Editing a minibinder against a Sclerotiniaceae ubiquitin-like protein

The starting design was a 72-residue minibinder that lay across a strand and a helix of a ubiquitin-like domain-containing protein from Sclerotiniaceae. All structures and binding changes described here came from computational modelling, and none was measured.

Target sequence: MRSSSRGPETPTPASRESKPEPGTGNDIGANSDKPKTIPIKVVDQQGTEITFKIKRNKPLQKIIDAYCSHKEIRDQKMVRFTFDGDRVQTNDTADSLEMDEEGRIDVFFEQQGGGLDN

Starting design: NPPGPPQLIVIPLTRAEFAAVGGDVDAFVERNLERVDRMATRKNYEVIVPIAPGIPEAAVDEFLRRVERRRQ

Structure prediction before any mutation:
């Protein structure tokens, strides 16, 4: 009875230090300090500029949606928005991308389907 | 019973519109506030403004200030 191997020998994979839970932004706003508003310039391939003012903690997806609505782009897959060469993700904010006092987003229109001959 | 997402209202601020009122900031702001009022179908809305170059910042800021006041 005393020779029990007290525990299962199952090695426990140590994945604790990987990534914290993705739940960021929990209740940081309970204190009601208003985040600053930042101008963000969206520039297309022809140099046309449209500026949006947005709070630094708001998802930039709101700018993408508004831009597409304004340009009558019905399928957002036809456009790509980049900051510093990297695609803007759904939950990116001016704060998460560490924008300074202003931001710049480049927009590129994707070519769909490629080489349709006729 | 949490509130649903706000209605997104997109109000483009364009040079053509600003020129149509002769650069009159008050008229520019009033016309765009009327658009918000017509487009809002609920009290819970958010206004996003695509701003063309050449619109004075003061006109944009006044519009946004008035929008925020209406939302309350």

The binder's loop residue Ile51 made a backbone-to-backbone hydrogen bond with Thr51 on the target strand. Binder Ile48 and Pro50 covered target Phe52, while binder Val10 and Pro12 rested on Ala66 and His70 of the target helix. Two target lysines flanked this patch. Lys62 paired with binder Glu46, and Lys53 met Glu57, Val60, Asp61 and Leu64 of the binder's third helix.

The first variant carried V49P, and its predicted binding was stronger. Both valine and proline at this binder loop position only grazed target Thr51 and Phe52, so the contacts did not explain the gain. Proline restricts the backbone and may have steadied the loop. The edit was kept.

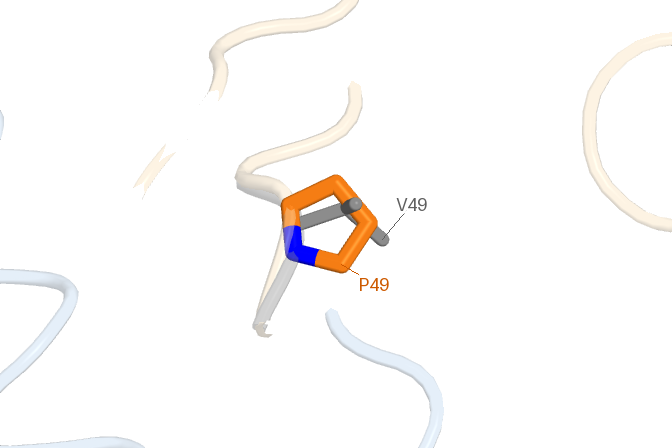
V49P is shown with no target residue near enough to draw, in the close-up colours of gray for the old side chain, orange for the new and blue for any target residues. In every panel, a dashed line is a polar contact in that particular model; some don't hold up in repeat predictions, and the text doesn't count them.

With L8Y and I48P, computed binding went down sharply. These binder strand positions had supplied Leu8 against target Asp65 and Ile48 against target Phe52, Lys62 and Ala66, but the variant could not be placed reliably. Proline lacks a backbone amide hydrogen and may have disrupted its strand, though the bulkier tyrosine could also have contributed. Neither edit was kept.

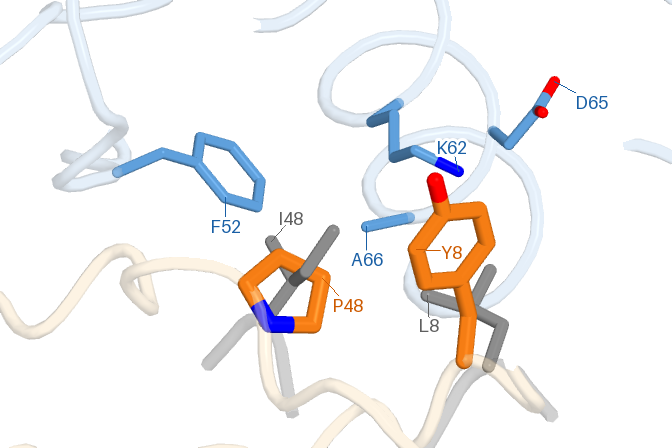
L8Y and I48P are laid onto the earlier pose beside target Phe52, Lys62, Asp65 and Ala66.

P49Y together with P50V gave much weaker predicted binding, and both were dropped. Binder Pro49 had hardly met the target, whereas Pro50 had sat against target Phe52 and His70. No dependable pose emerged afterwards. Proline rings pack well against aromatic side chains, so the pair may have cost both that fit and some loop rigidity.

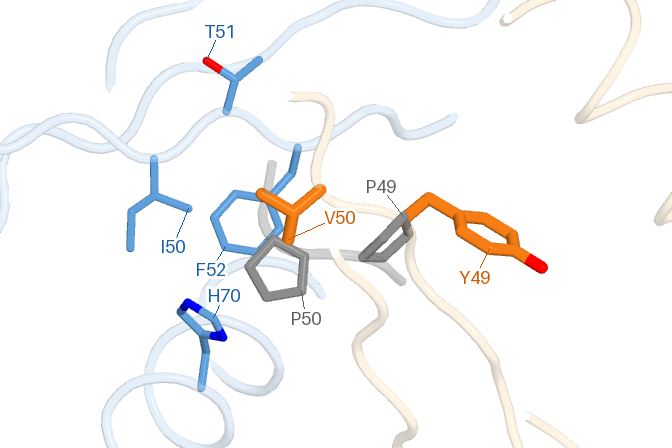
P49Y and P50V appear with target Ile50, Thr51, Phe52 and His70.

The single edit E46L sent computed binding far down. Glu46, on the binder's second strand, had formed salt bridges with target Lys58 and Lys62 and lain along Lys62. With leucine, the binder's placement became uncertain. Leucine cannot pair with a positive charge, which probably explained the loss, and the glutamate stayed.

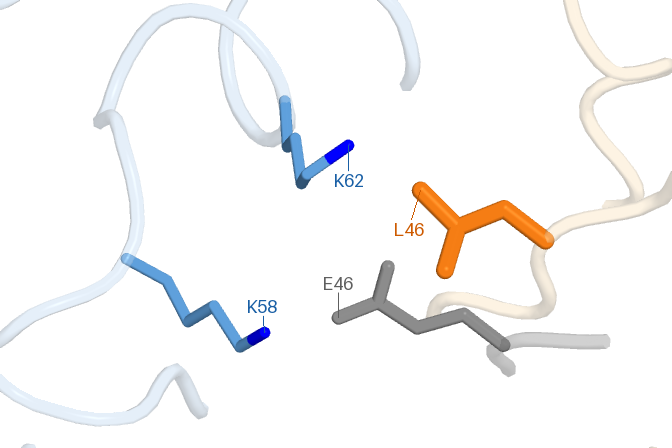
E46L is shown beside target Lys58 and Lys62.

After P53V, predicted binding was about the same. This binder loop position only brushed target Glu49 with either side chain, so there seemed to be little contact to gain or lose. The best design so far retained its proline.

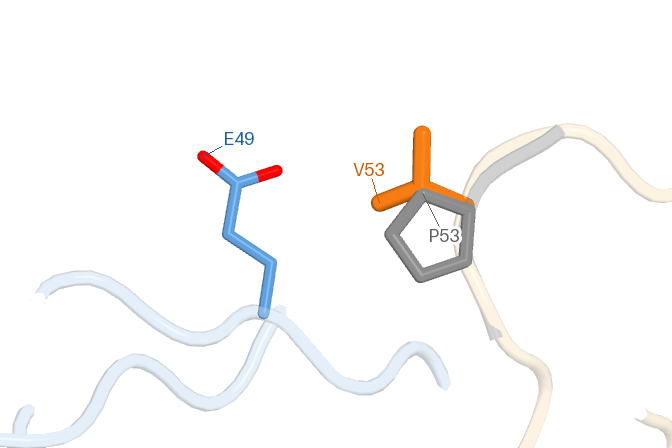
P53V appears next to target Glu49.

A variant combining V60H and L64E had far weaker predicted binding and was set aside. Val60 and Leu64, on the binder's third helix, had both pressed against target Lys53, and their replacements left no trustworthy pose. Lysine has a long hydrocarbon stem beneath its charged tip. Polar residues may have suited that stem poorly, even though one brought an opposite charge.

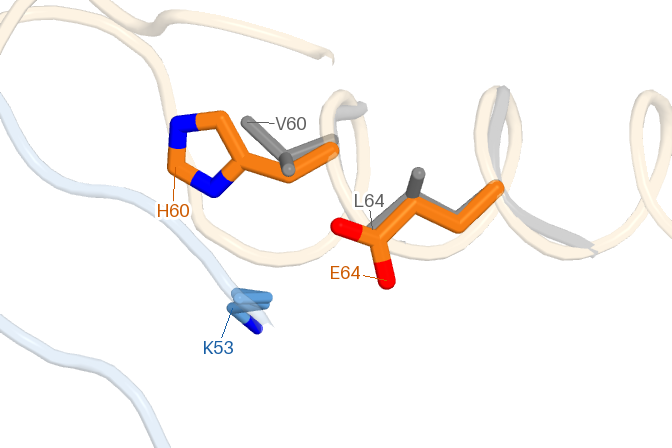
V60H and L64E are overlaid on the earlier pose with target Lys53.

When M39R was paired with P49I, computed binding went down a long way. Position 39, in the binder's second helix, had no lasting target contact before or after, and Ile49 skimmed target Thr51 and Phe52 as proline had. The binder shifted on the target, but these contacts did not reveal why or which edit was responsible. Both were discarded.

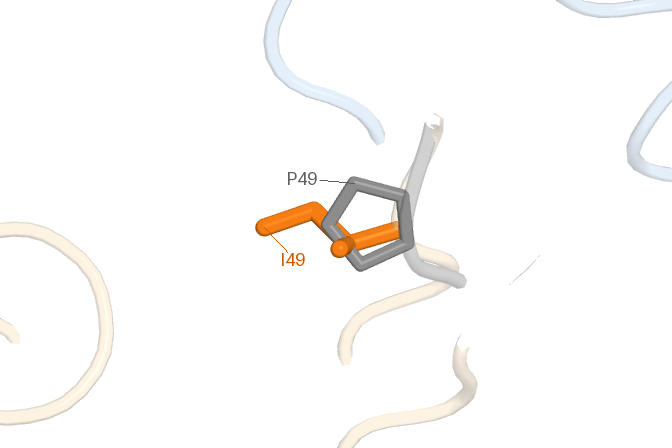
P49I is shown with no target residue close enough to draw.

I51Y made predicted binding much weaker and was not kept. The binder's new tyrosine preserved the backbone hydrogen bond and packing with target Thr51, and it also reached target Lys53. Added contact was therefore no guarantee of improvement. The ring may have crowded a lysine that the binder's third helix already engaged.

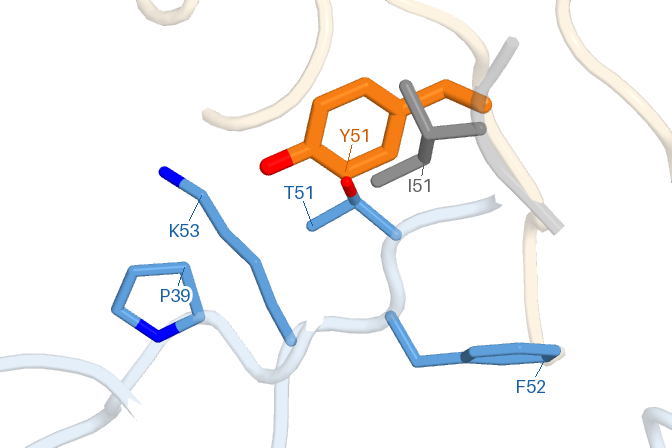
I51Y appears among target Pro39, Thr51, Phe52 and Lys53.

With P49R, computed binding went down steeply. The binder's proline had made only glancing contact with target Thr51 and Phe52, and the arginine variant had no reliable placement. A positive charge may have been unwelcome near this lysine-bearing surface, although the contacts could not establish that. Proline remained.

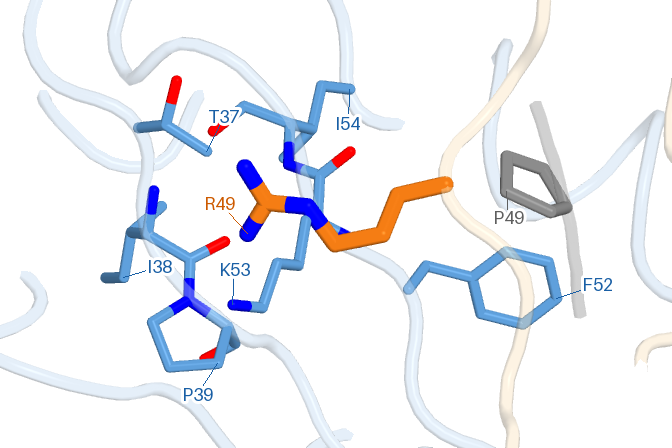
P49R is laid onto the earlier pose with target Thr37, Ile38, Pro39, Phe52, Lys53 and Ile54.

I48Y and D61N came together, and predicted binding was stronger. On the binder's second strand, Ile48 had touched target Phe52, Lys62 and Ala66, whereas Tyr48 lay against target Ile54 and Lys62. On the third helix, Asn61 replaced a salt bridge to target Lys53 with a hydrogen bond. The aromatic ring may have offered a broader surface to the isoleucine and the lysine stem, but this variant did not separate the edits. Both entered the best design so far.

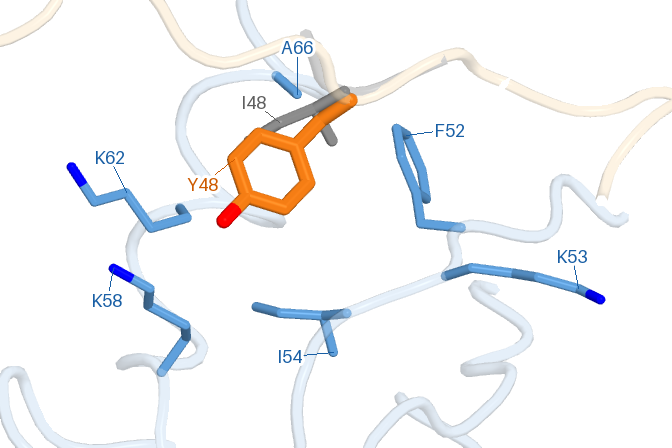
I48Y is shown with the old binder laid onto the new pose, near target Phe52, Lys53, Ile54, Lys58, Lys62 and Ala66.

G4S with N61D left computed binding essentially level. Binder loop position 4 had no regular contact with the target in either form, while Asp61 restored the salt bridge to target Lys53 in place of the hydrogen bond. Unless the serine masked an effect, either partner suited that lysine, which pointed tentatively to Tyr48 as the source of the preceding gain. Gly4 and Asn61 were retained.

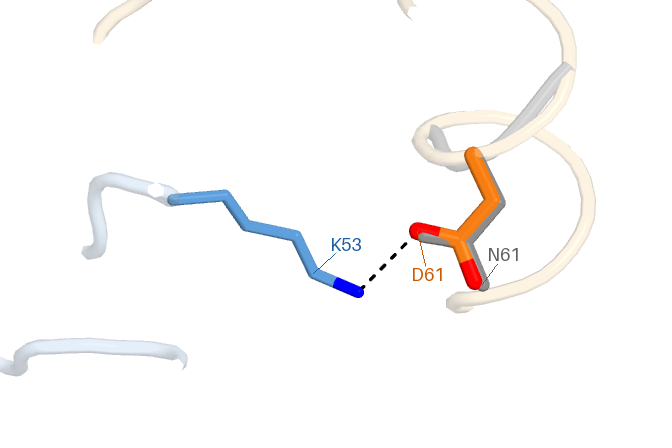
N61D appears beside target Lys53, with the old binder laid onto the new pose.

Predicted binding was far weaker with I51M, and the edit was dropped. Methionine kept the binder's backbone hydrogen bond and packing with target Thr51 and added contact with target Phe52. Like tyrosine, it reached further and fared worse. This suggested that isoleucine's compact shape, branched close to the backbone, suited the pairing with the target strand.

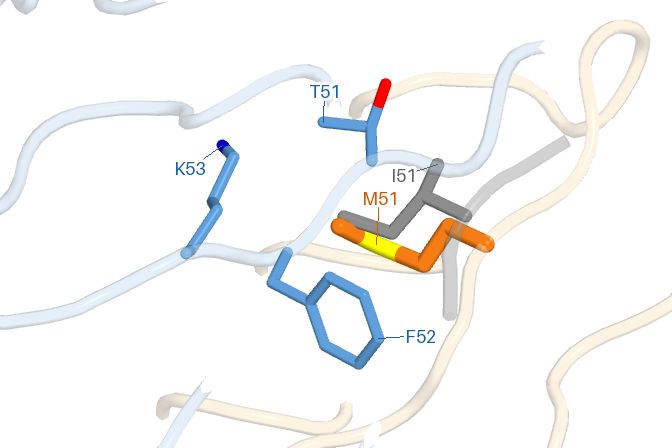
I51M is shown with target Thr51, Phe52 and Lys53.

P49W produced little change in computed binding. Tryptophan, like proline, scarcely met target Thr51 and Phe52, but the binder moved. Its Tyr48 traded target Ile54 for Ala66, and target Lys53 lost both the salt bridge from binder Glu57 and the packing from Val60. The altered pose apparently made up for those losses, so proline was not the only workable residue here. The edit was not carried forward.

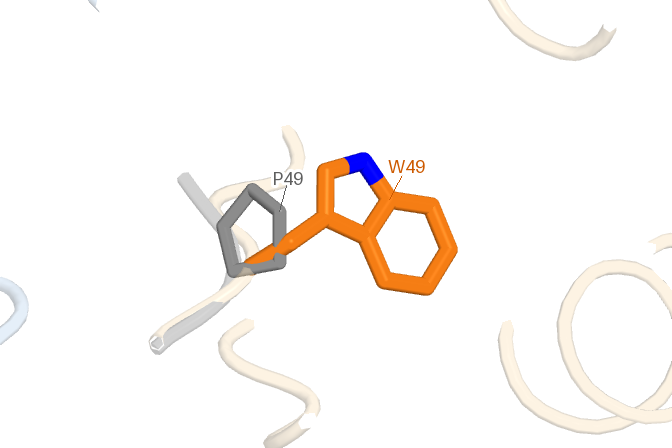
P49W is shown without target residues, none being close enough to draw.

With P5S and R71K, computed binding went up. Neither binder position, one in a loop near the start of the chain and the other in the third helix, held a steady contact with the target before or after. The contacts offered no explanation, and neither edit could be credited alone. This variant became the best design so far.

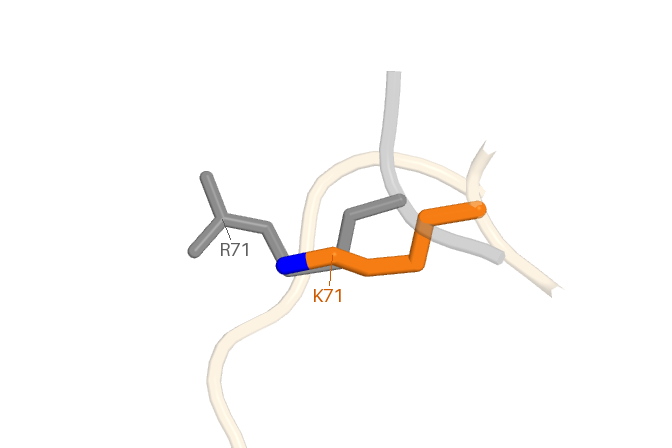
R71K appears with no target residue within drawing range.

The P49D variant had much weaker predicted binding and was rejected. Binder Pro49 had lightly touched target Thr51 and Phe52, and with aspartate no convincing pose was found. Since arginine had also fared badly, repulsion from the target's lysines could not be the whole story. The loop may have tolerated charge of either sign poorly.

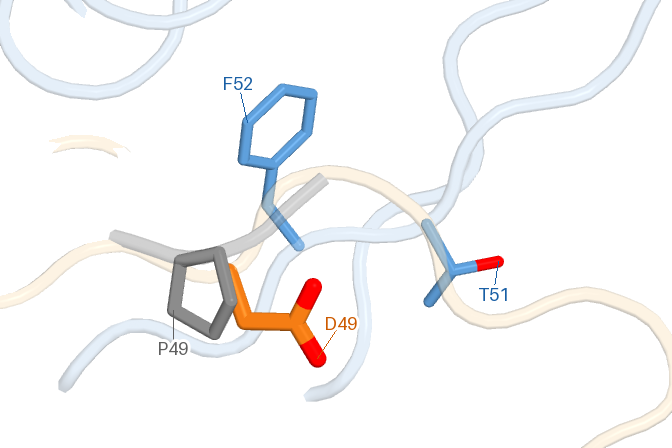
P49D is overlaid on the earlier pose beside target Thr51 and Phe52.

Combining P12L and E57N drove computed binding far down. Binder Pro12 had rested against target His70, and Glu57 in the third helix had formed a salt bridge with target Lys53. The variant's position on the target was uncertain. Losing the proline's fit, the charge pairing or both could have been responsible, and neither edit was adopted.

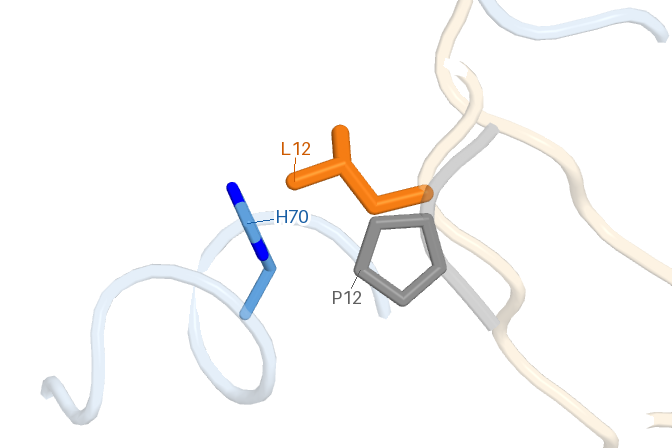
P12L is shown next to target His70.

For Y45F with P49I, predicted binding was much weaker, and both edits were left behind. Position 45, on the binder's second strand, made no persistent target contact with either ring, and position 49 still only grazed target Thr51 and Phe52. The contacts did not account for the loss. Isoleucine had now appeared in two poor variants, which cast suspicion on it without isolating it.

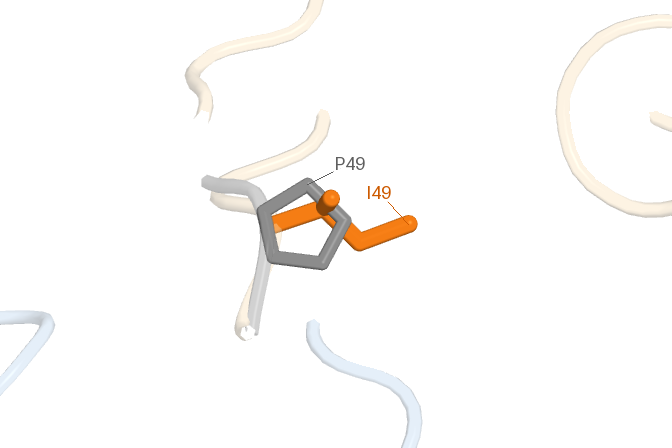
P49I is shown with the old binder laid onto the new pose and no target residue near enough to draw.

On its own, P12I took computed binding down by a large margin, so the proline was retained. Isoleucine in this binder loop still lay against target His70, and no lost contact explained the result. Proline may have supplied a loop shape or a close fit that a larger hydrocarbon side chain could not, which would also agree with the earlier leucine variant.

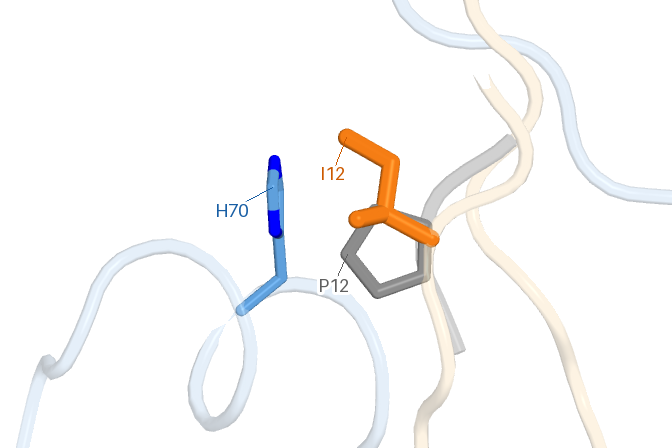
P12I appears beside target His70.

The best design overall carried P5S, I48Y, V49P, D61N and R71K. Its predicted binding was far stronger than that of the starting design, and its interface was modelled with confidence.

Final design: NPPGSPQLIVIPLTRAEFAAVGGDVDAFVERNLERVDRMATRKNYEVYPPIAPGIPEAAVNEFLRRVERRKQ

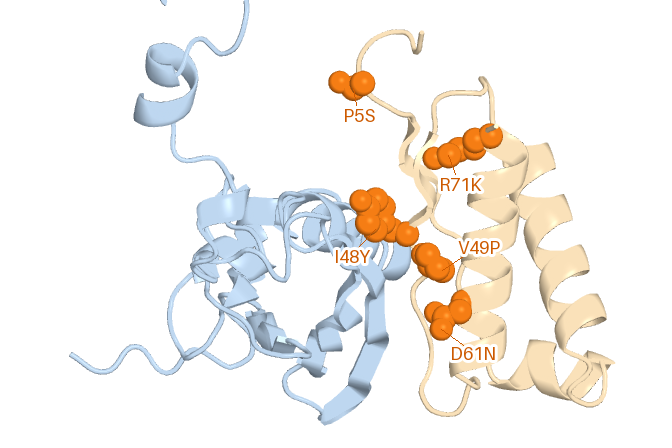
The whole final complex is shown with the target in pale blue, the binder in pale orange and the side chains that differ from the start as orange spheres.

The predictions favored a binder that met target Thr51 backbone to backbone through an isoleucine at position 51, with Pro50 against target Phe52 and His70 and Pro12 also against His70. Along the target helix, binder Leu8 and Val10 supplied packing on Asp65 and Ala66. Target Lys62 was best served by an acidic residue at binder position 46 and, probably, a tyrosine at 48 that also reached target Ile54. Target Lys53 appeared to want both nonpolar packing, from binder Val60 and Leu64, and polar partners, from Glu57 and either asparagine or aspartate at 61.

At binder position 49 the predictions favored proline, tolerated tryptophan and disfavored charged residues. They also argued against longer side chains at 51, leucine at 46 and replacing Pro12. On the less certain evidence of paired edits, they discouraged proline at 48, isoleucine at 49, loss of Pro50 and polar residues at 60 and 64.